Biochemist: Which surface of Csl4, the exosome component from Archaeoglobus fulgidus, does this nanobody cover?

Target: MRFVMPGDRIGSAEEYVKGEGVYEEGGELFAAVAGKLIIKDRVAKVESISPIPEIVKGDVVLGRVVDLRNSIALIEVSSKKGENRGPSNRGIGILHVSNVDEGYVKEISEAVGYLDILKARVIGDNLRLSTKEEEMGVLRALCSNCKTEMVREGDILKCPECGRVEKRKISTDYGKGEW

Starting binder: EVQLVESGGGLVQPGGSLRLSCAASGRTFSINAMAWYRQAPGKGRELVAGITSNGGTGYADSVKGRFTISRDNAKNTLYLQMNSLRPEDTAVYYCVATRYLVYNWEALETLKYDYWGQGTLVTVSS

Predicted starting complex, target first:
Amino acid sequence: MRFVMPGDRIGSAEEYVKGEGVYEEGGELFAAVAGKLIIKDRVAKVESISPIPEIVKGDVVLGRVVDLRNSIALIEVSSKKGENRGPSNRGIGILHVSNVDEGYVKEISEAVGYLDILKARVIGDNLRLSTKEEEMGVLRALCSNCKTEMVREGDILKCPECGRVEKRKISTDYGKGEW
Amino acid sequence: EVQLVESGGGLVQPGGSLRLSCAASGRTFSINAMAWYRQAPGKGRELVAGITSNGGTGYADSVKGRFTISRDNAKNTLYLQMNSLRPEDTAVYYCVATRYLVYNWEALETLKYDYWGQGTLVTVSS
């Protein structure tokens, strides 16, 4: 309810118990950070303003395949692992066929498909991506025939509705609904 | 909806110059990258120049050093300054735009654009 800045007086230390984002000086409580003051059960805390996250090299990101041709897939990157807010530099990342798996992959379509949800490591500027790591890769894929979510069976994906089998670079986290 | 309207095309002699404009209207806040495509008679469409979402510019090899792309964000207008024109530059030029944030030339080249103008004809002929 009340927004406070560093150094704003919150109240007496006899009246409140200091919580996160609060410091005591001379029997008085003050905000240590900018944010929303929350008083609950006589505990005063300040919930800090979270900065807008930025994607940098080394980050793990979540995205959707929105286009692909021969050697590259375009990934709409929406999220950075560990952050609730959309990153300021989200957008189209590039997954090149040389970066999809440790082994040789002839065409990008052998590793990812249109509308796949995947997680990837940022390996370069401007959202250059890799799914070489075992935990990176496709998290959910739809059957190209009937659009049913495919189920992982070993190293392949199988449509439970029509039985179609498809290849992907499958994340170890496939089908968990989390990443 | 977004509408893109090109202008500035016409007939010009080899070695001449033209400046193409593309006015964007409608829901222009949803435009995050723009480019110029062209289609010569009997040929497919090709990317000529593009501006990435962070303002970077790129050019097809065939026009580098001769063409300059720019964008006026306040007017929602994209420009293509075409200098040292050659007969092989003859084409219909299209303004294109996407809602996606795009940071690389490879993405500008590969992406299927959401919005296309109707095109403006450039003829380079004696």

Structural biologist: Its CDR3 loop lies across target strands bearing hydrophobic Val66, Leu74, Ile92 and Ile94, bordered by polar residues such as Asp67, Arg69, Arg90 and Asn126. Numbering is sequential along each chain, not an antibody scheme. All structures and binding outcomes here are computed, not measured.

Biochemist: What happens on changing the binder's lysine 112 to tyrosine?

Structural biologist: Lys112 rests against target Asp67 and hydrogen-bonds to it through its own backbone. The mutant is predicted to bind far more weakly than the parent, meaning the best design so far. No reliable pose emerges; perhaps a bulky ring suits this charged edge poorly.

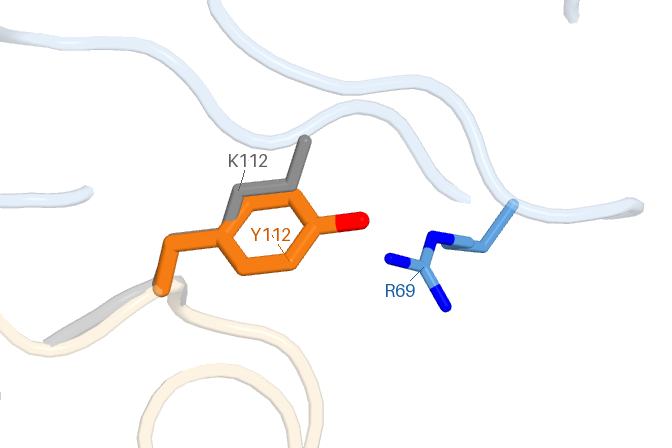
Lysine 112 to tyrosine near target Arg69, with the old side chain gray, the new orange and target residues blue. Only one of the repeated predictions is pictured each time, with dashes for its possible hydrogen bonds; the description keeps to bonds found in a majority of the models.

Biochemist: And asparagine 104 to valine with lysine 112 to proline?

Structural biologist: Asn104 touches target Ile94 and bonds to Asn126's backbone, while Lys112 meets Asp67. Predicted binding is weaker. Val104 keeps only Ile94, Pro112 makes no lasting contact, and the binder shifts. Both lost hydrogen bonds may matter.

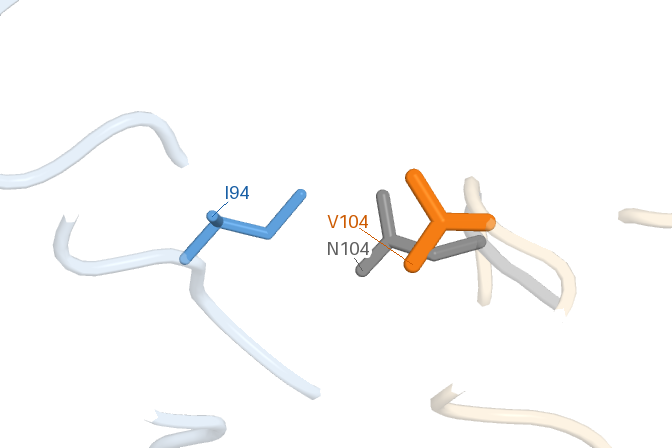
Asparagine 104 to valine beside target Ile94.

Biochemist: What about tyrosine 100 to arginine?

Structural biologist: Tyr100 lies against target Val66, Glu76 and Ile92. This mutant is predicted to bind much more weakly. It cannot be placed with confidence, suggesting that this largely hydrophobic spot prefers a ring to a charge.

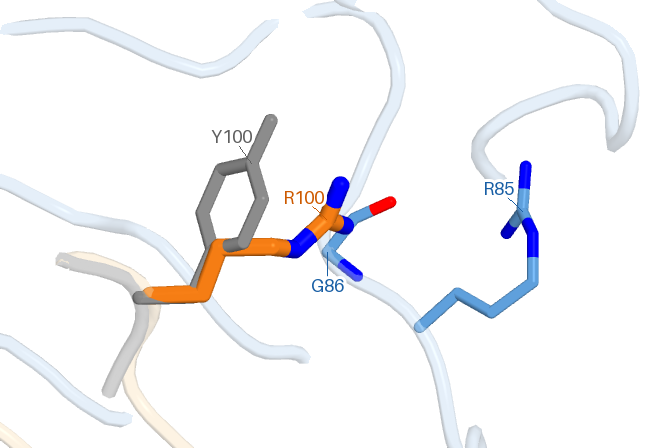
Tyrosine 100 to arginine, with target Arg85 and Gly86.

Biochemist: Threonine 110 to glutamate?

Structural biologist: Thr110 touches target Arg69 and Leu74, and its backbone bonds to Arg69. Binding is expected to weaken, and the pose is uncertain. Despite the nearby arginine, a carboxylate may be costly beside Leu74.

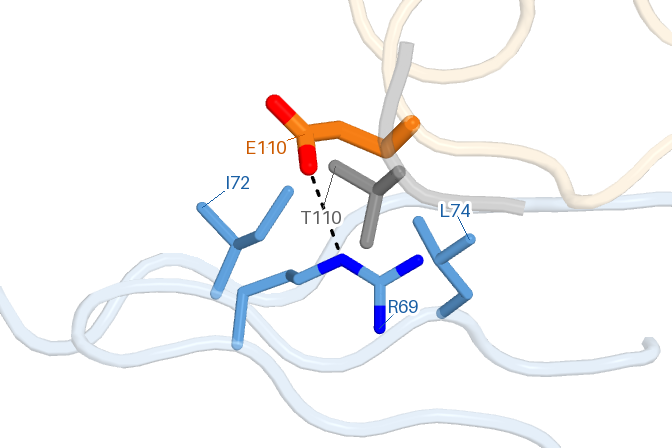
Threonine 110 to glutamate near target Arg69, Ile72 and Leu74.

Biochemist: And threonine 110 to asparagine?

Structural biologist: Starting from those same contacts, predicted binding is about unchanged, so the parent stays. Asn110 keeps them and adds a hydrogen bond to target Arg69, but losses elsewhere, including binder Tyr100's contact with target Val66, may offset that.

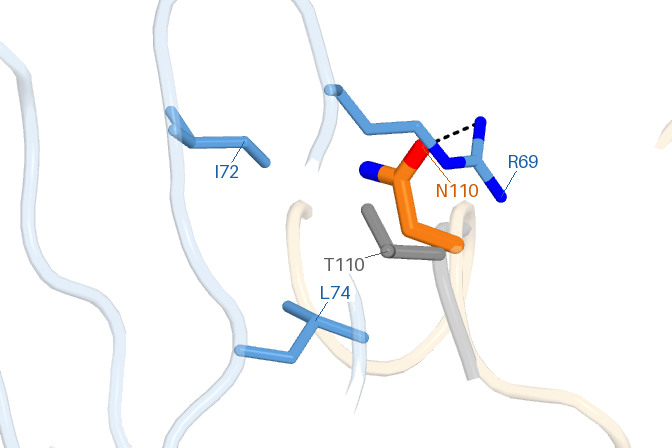
Threonine 110 to asparagine near target Arg69, Ile72 and Leu74.

Biochemist: How about threonine 98 to serine with tyrosine 103 to phenylalanine?

Structural biologist: Thr98 has no persistent contact; Tyr103 touches target Asn89, Arg90, Asn126 and Leu127 and bonds to Arg90's backbone. The pair is predicted to bind far more weakly, with no dependable pose. Losing the tyrosine hydroxyl might contribute, but this mutant cannot separate the edits.

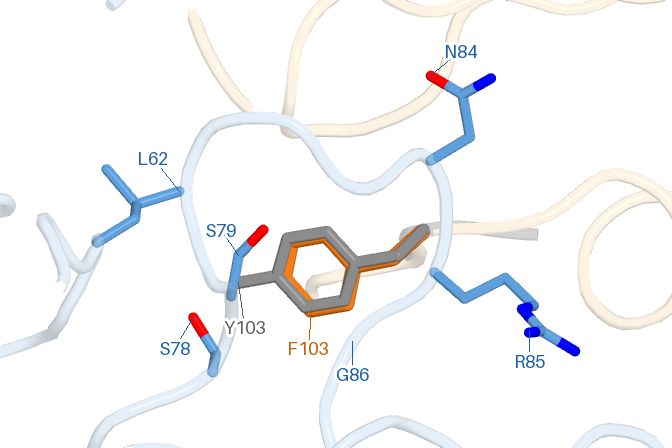
Tyrosine 103 to phenylalanine, with target Leu62, Ser78 and Arg85.

Biochemist: Valine 102 to tryptophan with tyrosine 103 to threonine?

Structural biologist: Val102 only grazes target Ile92, while Tyr103 spans the loops just described. Predicted binding falls sharply, and no convincing pose remains. Adding bulk at one position while removing it next door may distort CDR3.

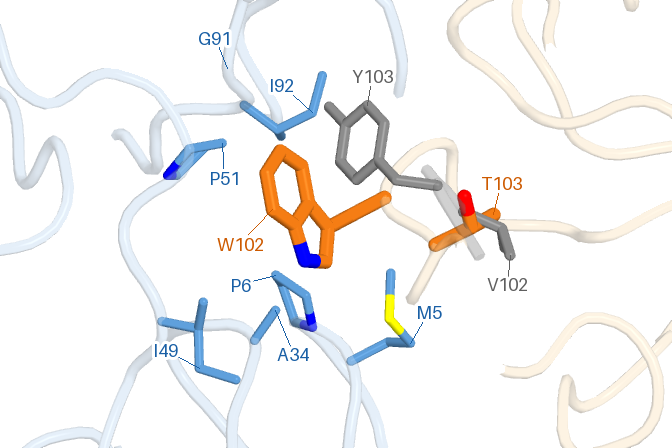
Valine 102 to tryptophan and tyrosine 103 to threonine, with target Pro6, Ile49 and Ile92.

Biochemist: What does leucine 101 to arginine do?

Structural biologist: Leu101 leans on target Arg90 and pairs backbone to backbone with Ile92. The mutant is predicted to bind more tightly and becomes the parent. Arg101 keeps both contacts and adds a hydrogen bond to the backbone of target Ser88. That bond, reached by a long donor side chain, plausibly outweighs repulsion from Arg90.

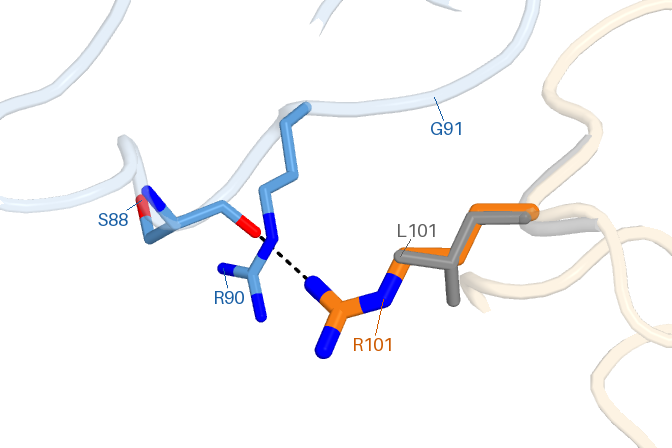
Leucine 101 to arginine beside target Ser88, Arg90 and Gly91.

Biochemist: And leucine 111 to tyrosine?

Structural biologist: Leu111 sits against target Leu74. Modelled binding is weaker than the new parent's. Tyr111 also reaches target Ile92, but binder Arg101 and Thr110 lose their bonds to Ser88 and Arg69, so the larger ring may displace the loop.

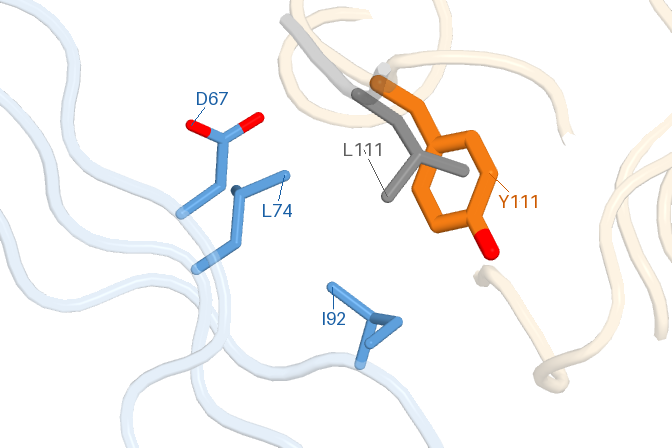
Leucine 111 to tyrosine near target Asp67, Leu74 and Ile92.

Biochemist: Arginine 101 to isoleucine with threonine 110 to phenylalanine?

Structural biologist: Arg101 engages target Ser88, Arg90 and Ile92; Thr110 engages Arg69 and Leu74. This mutant is predicted to bind more weakly. Ile101 touches target Gly91 and keeps the Ile92 bond but loses Ser88 and Arg90, while Phe110 leaves Leu74. Either edit could be responsible.

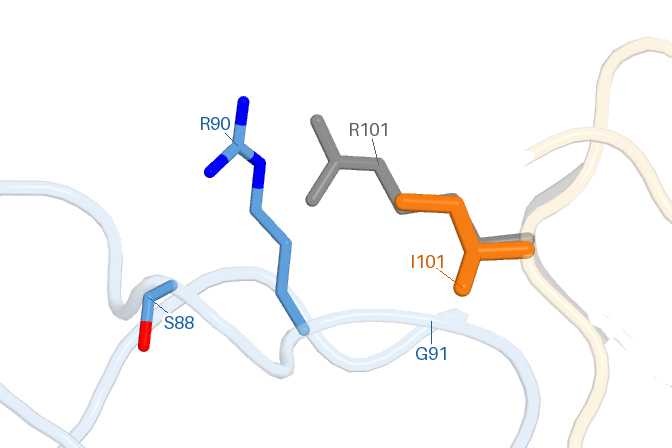
Arginine 101 to isoleucine beside target Ser88, Arg90 and Gly91.

Biochemist: What about threonine 110 to leucine?

Structural biologist: Thr110 still meets target Arg69 and Leu74. Predicted binding hardly moves, and the parent is retained. Leu110 keeps both and extends to target Ile72, apparently too little gain to matter here.

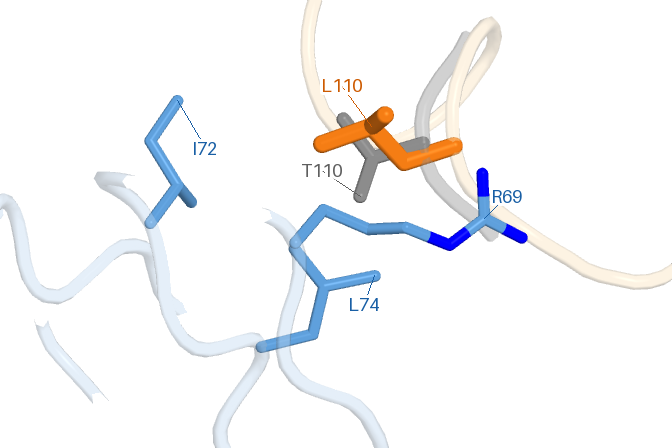
Threonine 110 to leucine near target Arg69, Ile72 and Leu74.

Biochemist: Phenylalanine 29 to serine with arginine 101 to leucine?

Structural biologist: Phe29, in CDR1, has no stable contact; Arg101 holds target Ser88, Arg90 and Ile92. The prediction is much weaker binding. Ser29 stays unengaged, and Leu101 retains only the Ile92 backbone bond. Losing Ser88 probably contributes, though an indirect effect of Ser29 is possible.

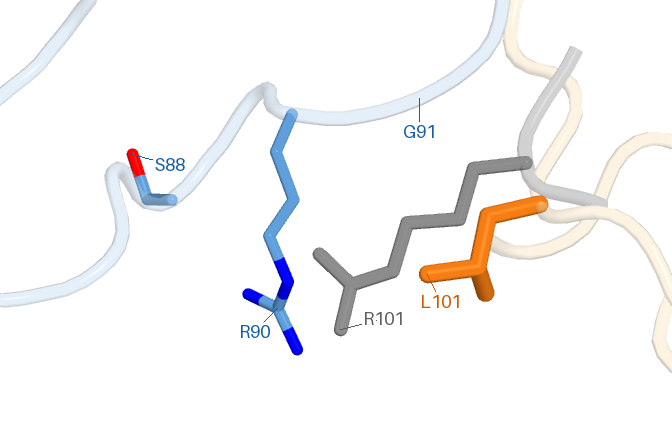
Arginine 101 to leucine beside target Ser88, Arg90 and Gly91.

Biochemist: And arginine 101 to phenylalanine alone?

Structural biologist: With the same arginine contacts at stake, the mutant is predicted to bind far more weakly. Its placement is unreliable. A rigid ring cannot donate the hydrogen bond to target Ser88 and may also fit poorly.

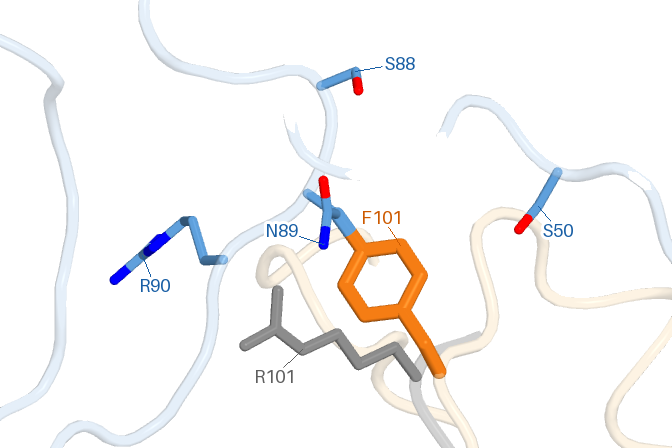
Arginine 101 to phenylalanine, with target Ser88, Asn89 and Arg90.

Biochemist: Threonine 98 to serine by itself?

Structural biologist: Thr98 makes no regular contact with the target. Expected binding is about the same, so the parent stands. Ser98 is equally unengaged, which probably explains the tolerance, although nearby contacts rearrange.

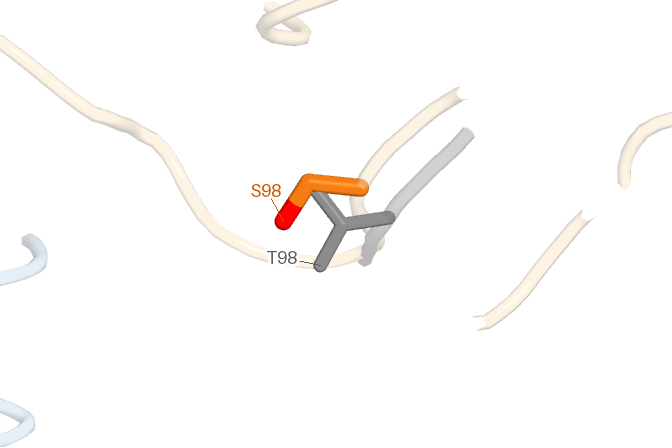
Threonine 98 to serine, with no target residue close enough to draw.

Biochemist: What does lysine 112 to tyrosine do in this parent?

Structural biologist: Here Lys112 only brushes target Asp67 and Arg69. The mutant is predicted to bind more weakly. Tyr112's backbone bonds to Asp67, but binder Tyr103 loses contacts with target Asn89 and Arg90, suggesting a cost passed along the loop.

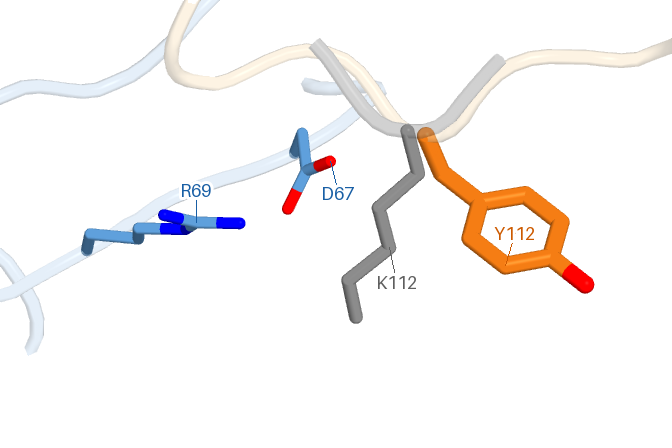
Lysine 112 to tyrosine near target Asp67 and Arg69.

Biochemist: Glutamate 106 to valine with lysine 112 to methionine?

Structural biologist: Glu106 lies against target Ile72 and Ile94, while Lys112 skims Asp67 and Arg69. Computed binding drops steeply, leaving no trustworthy pose. Removing both charges may spoil the match to the target's polar rim, but the contacts do not settle it.

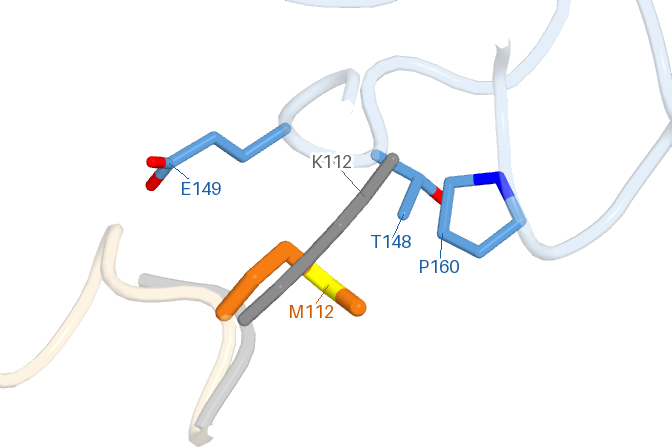
Lysine 112 to methionine, with target Thr148, Glu149 and Pro160.

Biochemist: How about tyrosine 103 to leucine?

Structural biologist: Tyr103 now touches target Asn89, Arg90, Gly91, Asn126 and Leu127, bonding to the backbones of Asn89 and Arg90. The mutant is predicted to bind more tightly and takes over as parent. Leu103 touches only Asn89, but binder Arg101 gains a bond to Arg90's backbone, and binder Asn104 and Ala107 settle against target Asn126 and Ile92. A smaller side chain may let its neighbours seat better.

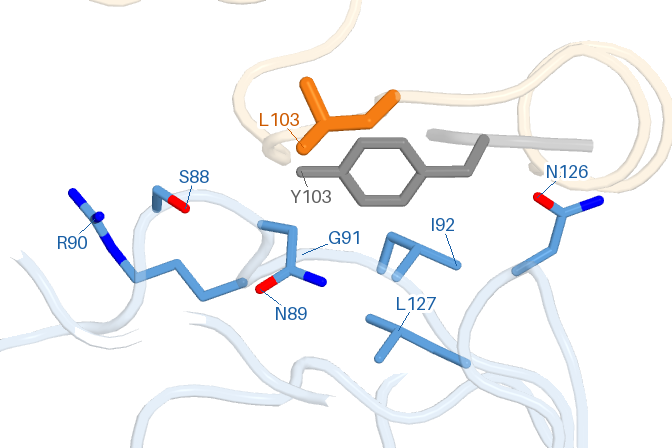
Tyrosine 103 to leucine among target Asn89, Arg90, Asn126 and Leu127.

Biochemist: Asparagine 104 to serine with threonine 110 to leucine?

Structural biologist: Asn104 touches target Asn126; Thr110 touches Leu74, and its backbone bonds to Arg69. Tighter binding is predicted, and both edits carry forward. Those contacts persist, Leu110 adds target Ile72 and Ile94, and binder Lys112 forms a salt bridge with Asp67. Fuller hydrophobic coverage may help, but Leu110 alone was neutral in an earlier parent, so neither edit earns sole credit.

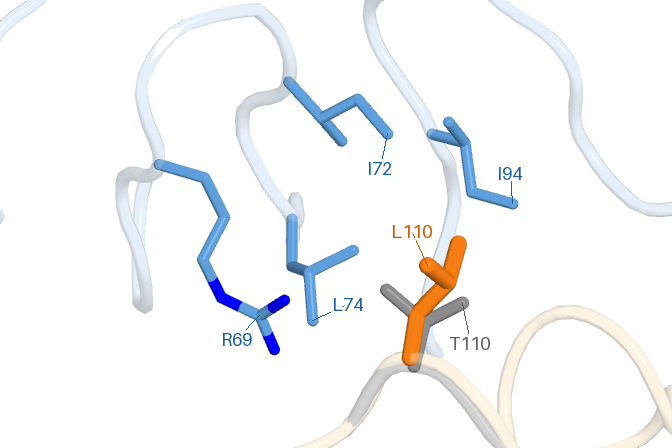
Threonine 110 to leucine among target Arg69, Ile72, Leu74 and Ile94.

Biochemist: Leucine 111 to isoleucine with lysine 112 to glycine?

Structural biologist: Leu111 touches target Ile92; Lys112 pairs with Asp67 and lies against Arg69. This mutant is predicted to bind more weakly. Ile111 contacts target Leu74 and Ile92, but Gly112 has no lasting partner. The missing salt bridge or a floppier backbone could explain it, though the edits are not separated.

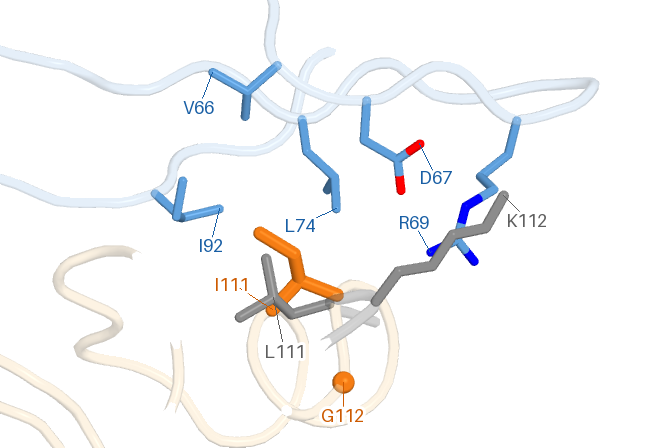
Leucine 111 to isoleucine and lysine 112 to glycine near target Asp67, Arg69, Leu74 and Ile92.

Biochemist: Which design is best overall?

Structural biologist: The one combining leucine 101 to arginine, tyrosine 103 to leucine, asparagine 104 to serine and threonine 110 to leucine. It is predicted to bind far more tightly than the start, with moderate confidence in its interface.

Its sequence: EVQLVESGGGLVQPGGSLRLSCAASGRTFSINAMAWYRQAPGKGRELVAGITSNGGTGYADSVKGRFTISRDNAKNTLYLQMNSLRPEDTAVYYCVATRYRVLSWEALELLKYDYWGQGTLVTVSS

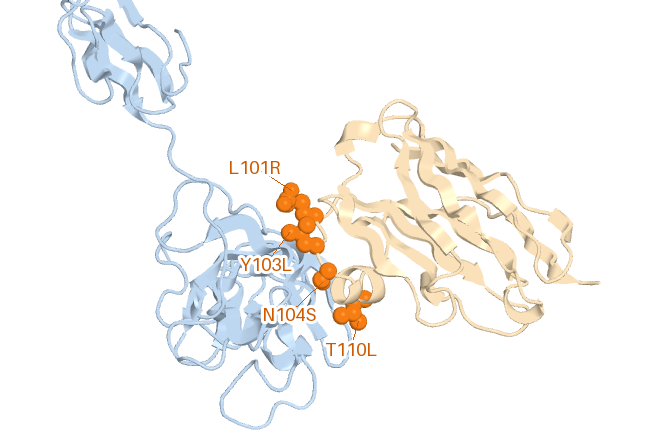
The whole final complex, with the target pale blue, the binder pale orange and the edited side chains as orange spheres.

Biochemist: So what does this target want from a binder?

Structural biologist: The predictions favor a CDR3 that covers the hydrophobic strands and bonds to their polar rim. Binder Tyr100, Ala107 and Leu111 gather on target Ile92, while Leu110 covers Ile72, Leu74 and Ile94. Position 101 favors arginine, which reaches the target's backbone at Ser88 and Arg90. Leucine is preferred to tyrosine at 103, and a small polar serine fits at 104. Binder Glu106 and Lys112 supply opposite charges for target Arg128 and Asp67.

They disfavor arginine at 100, glutamate at 110, tyrosine at 111 or 112, and hydrophobic replacements for Arg101. An added local contact can come with losses elsewhere, so judge each edit by how the whole loop sits.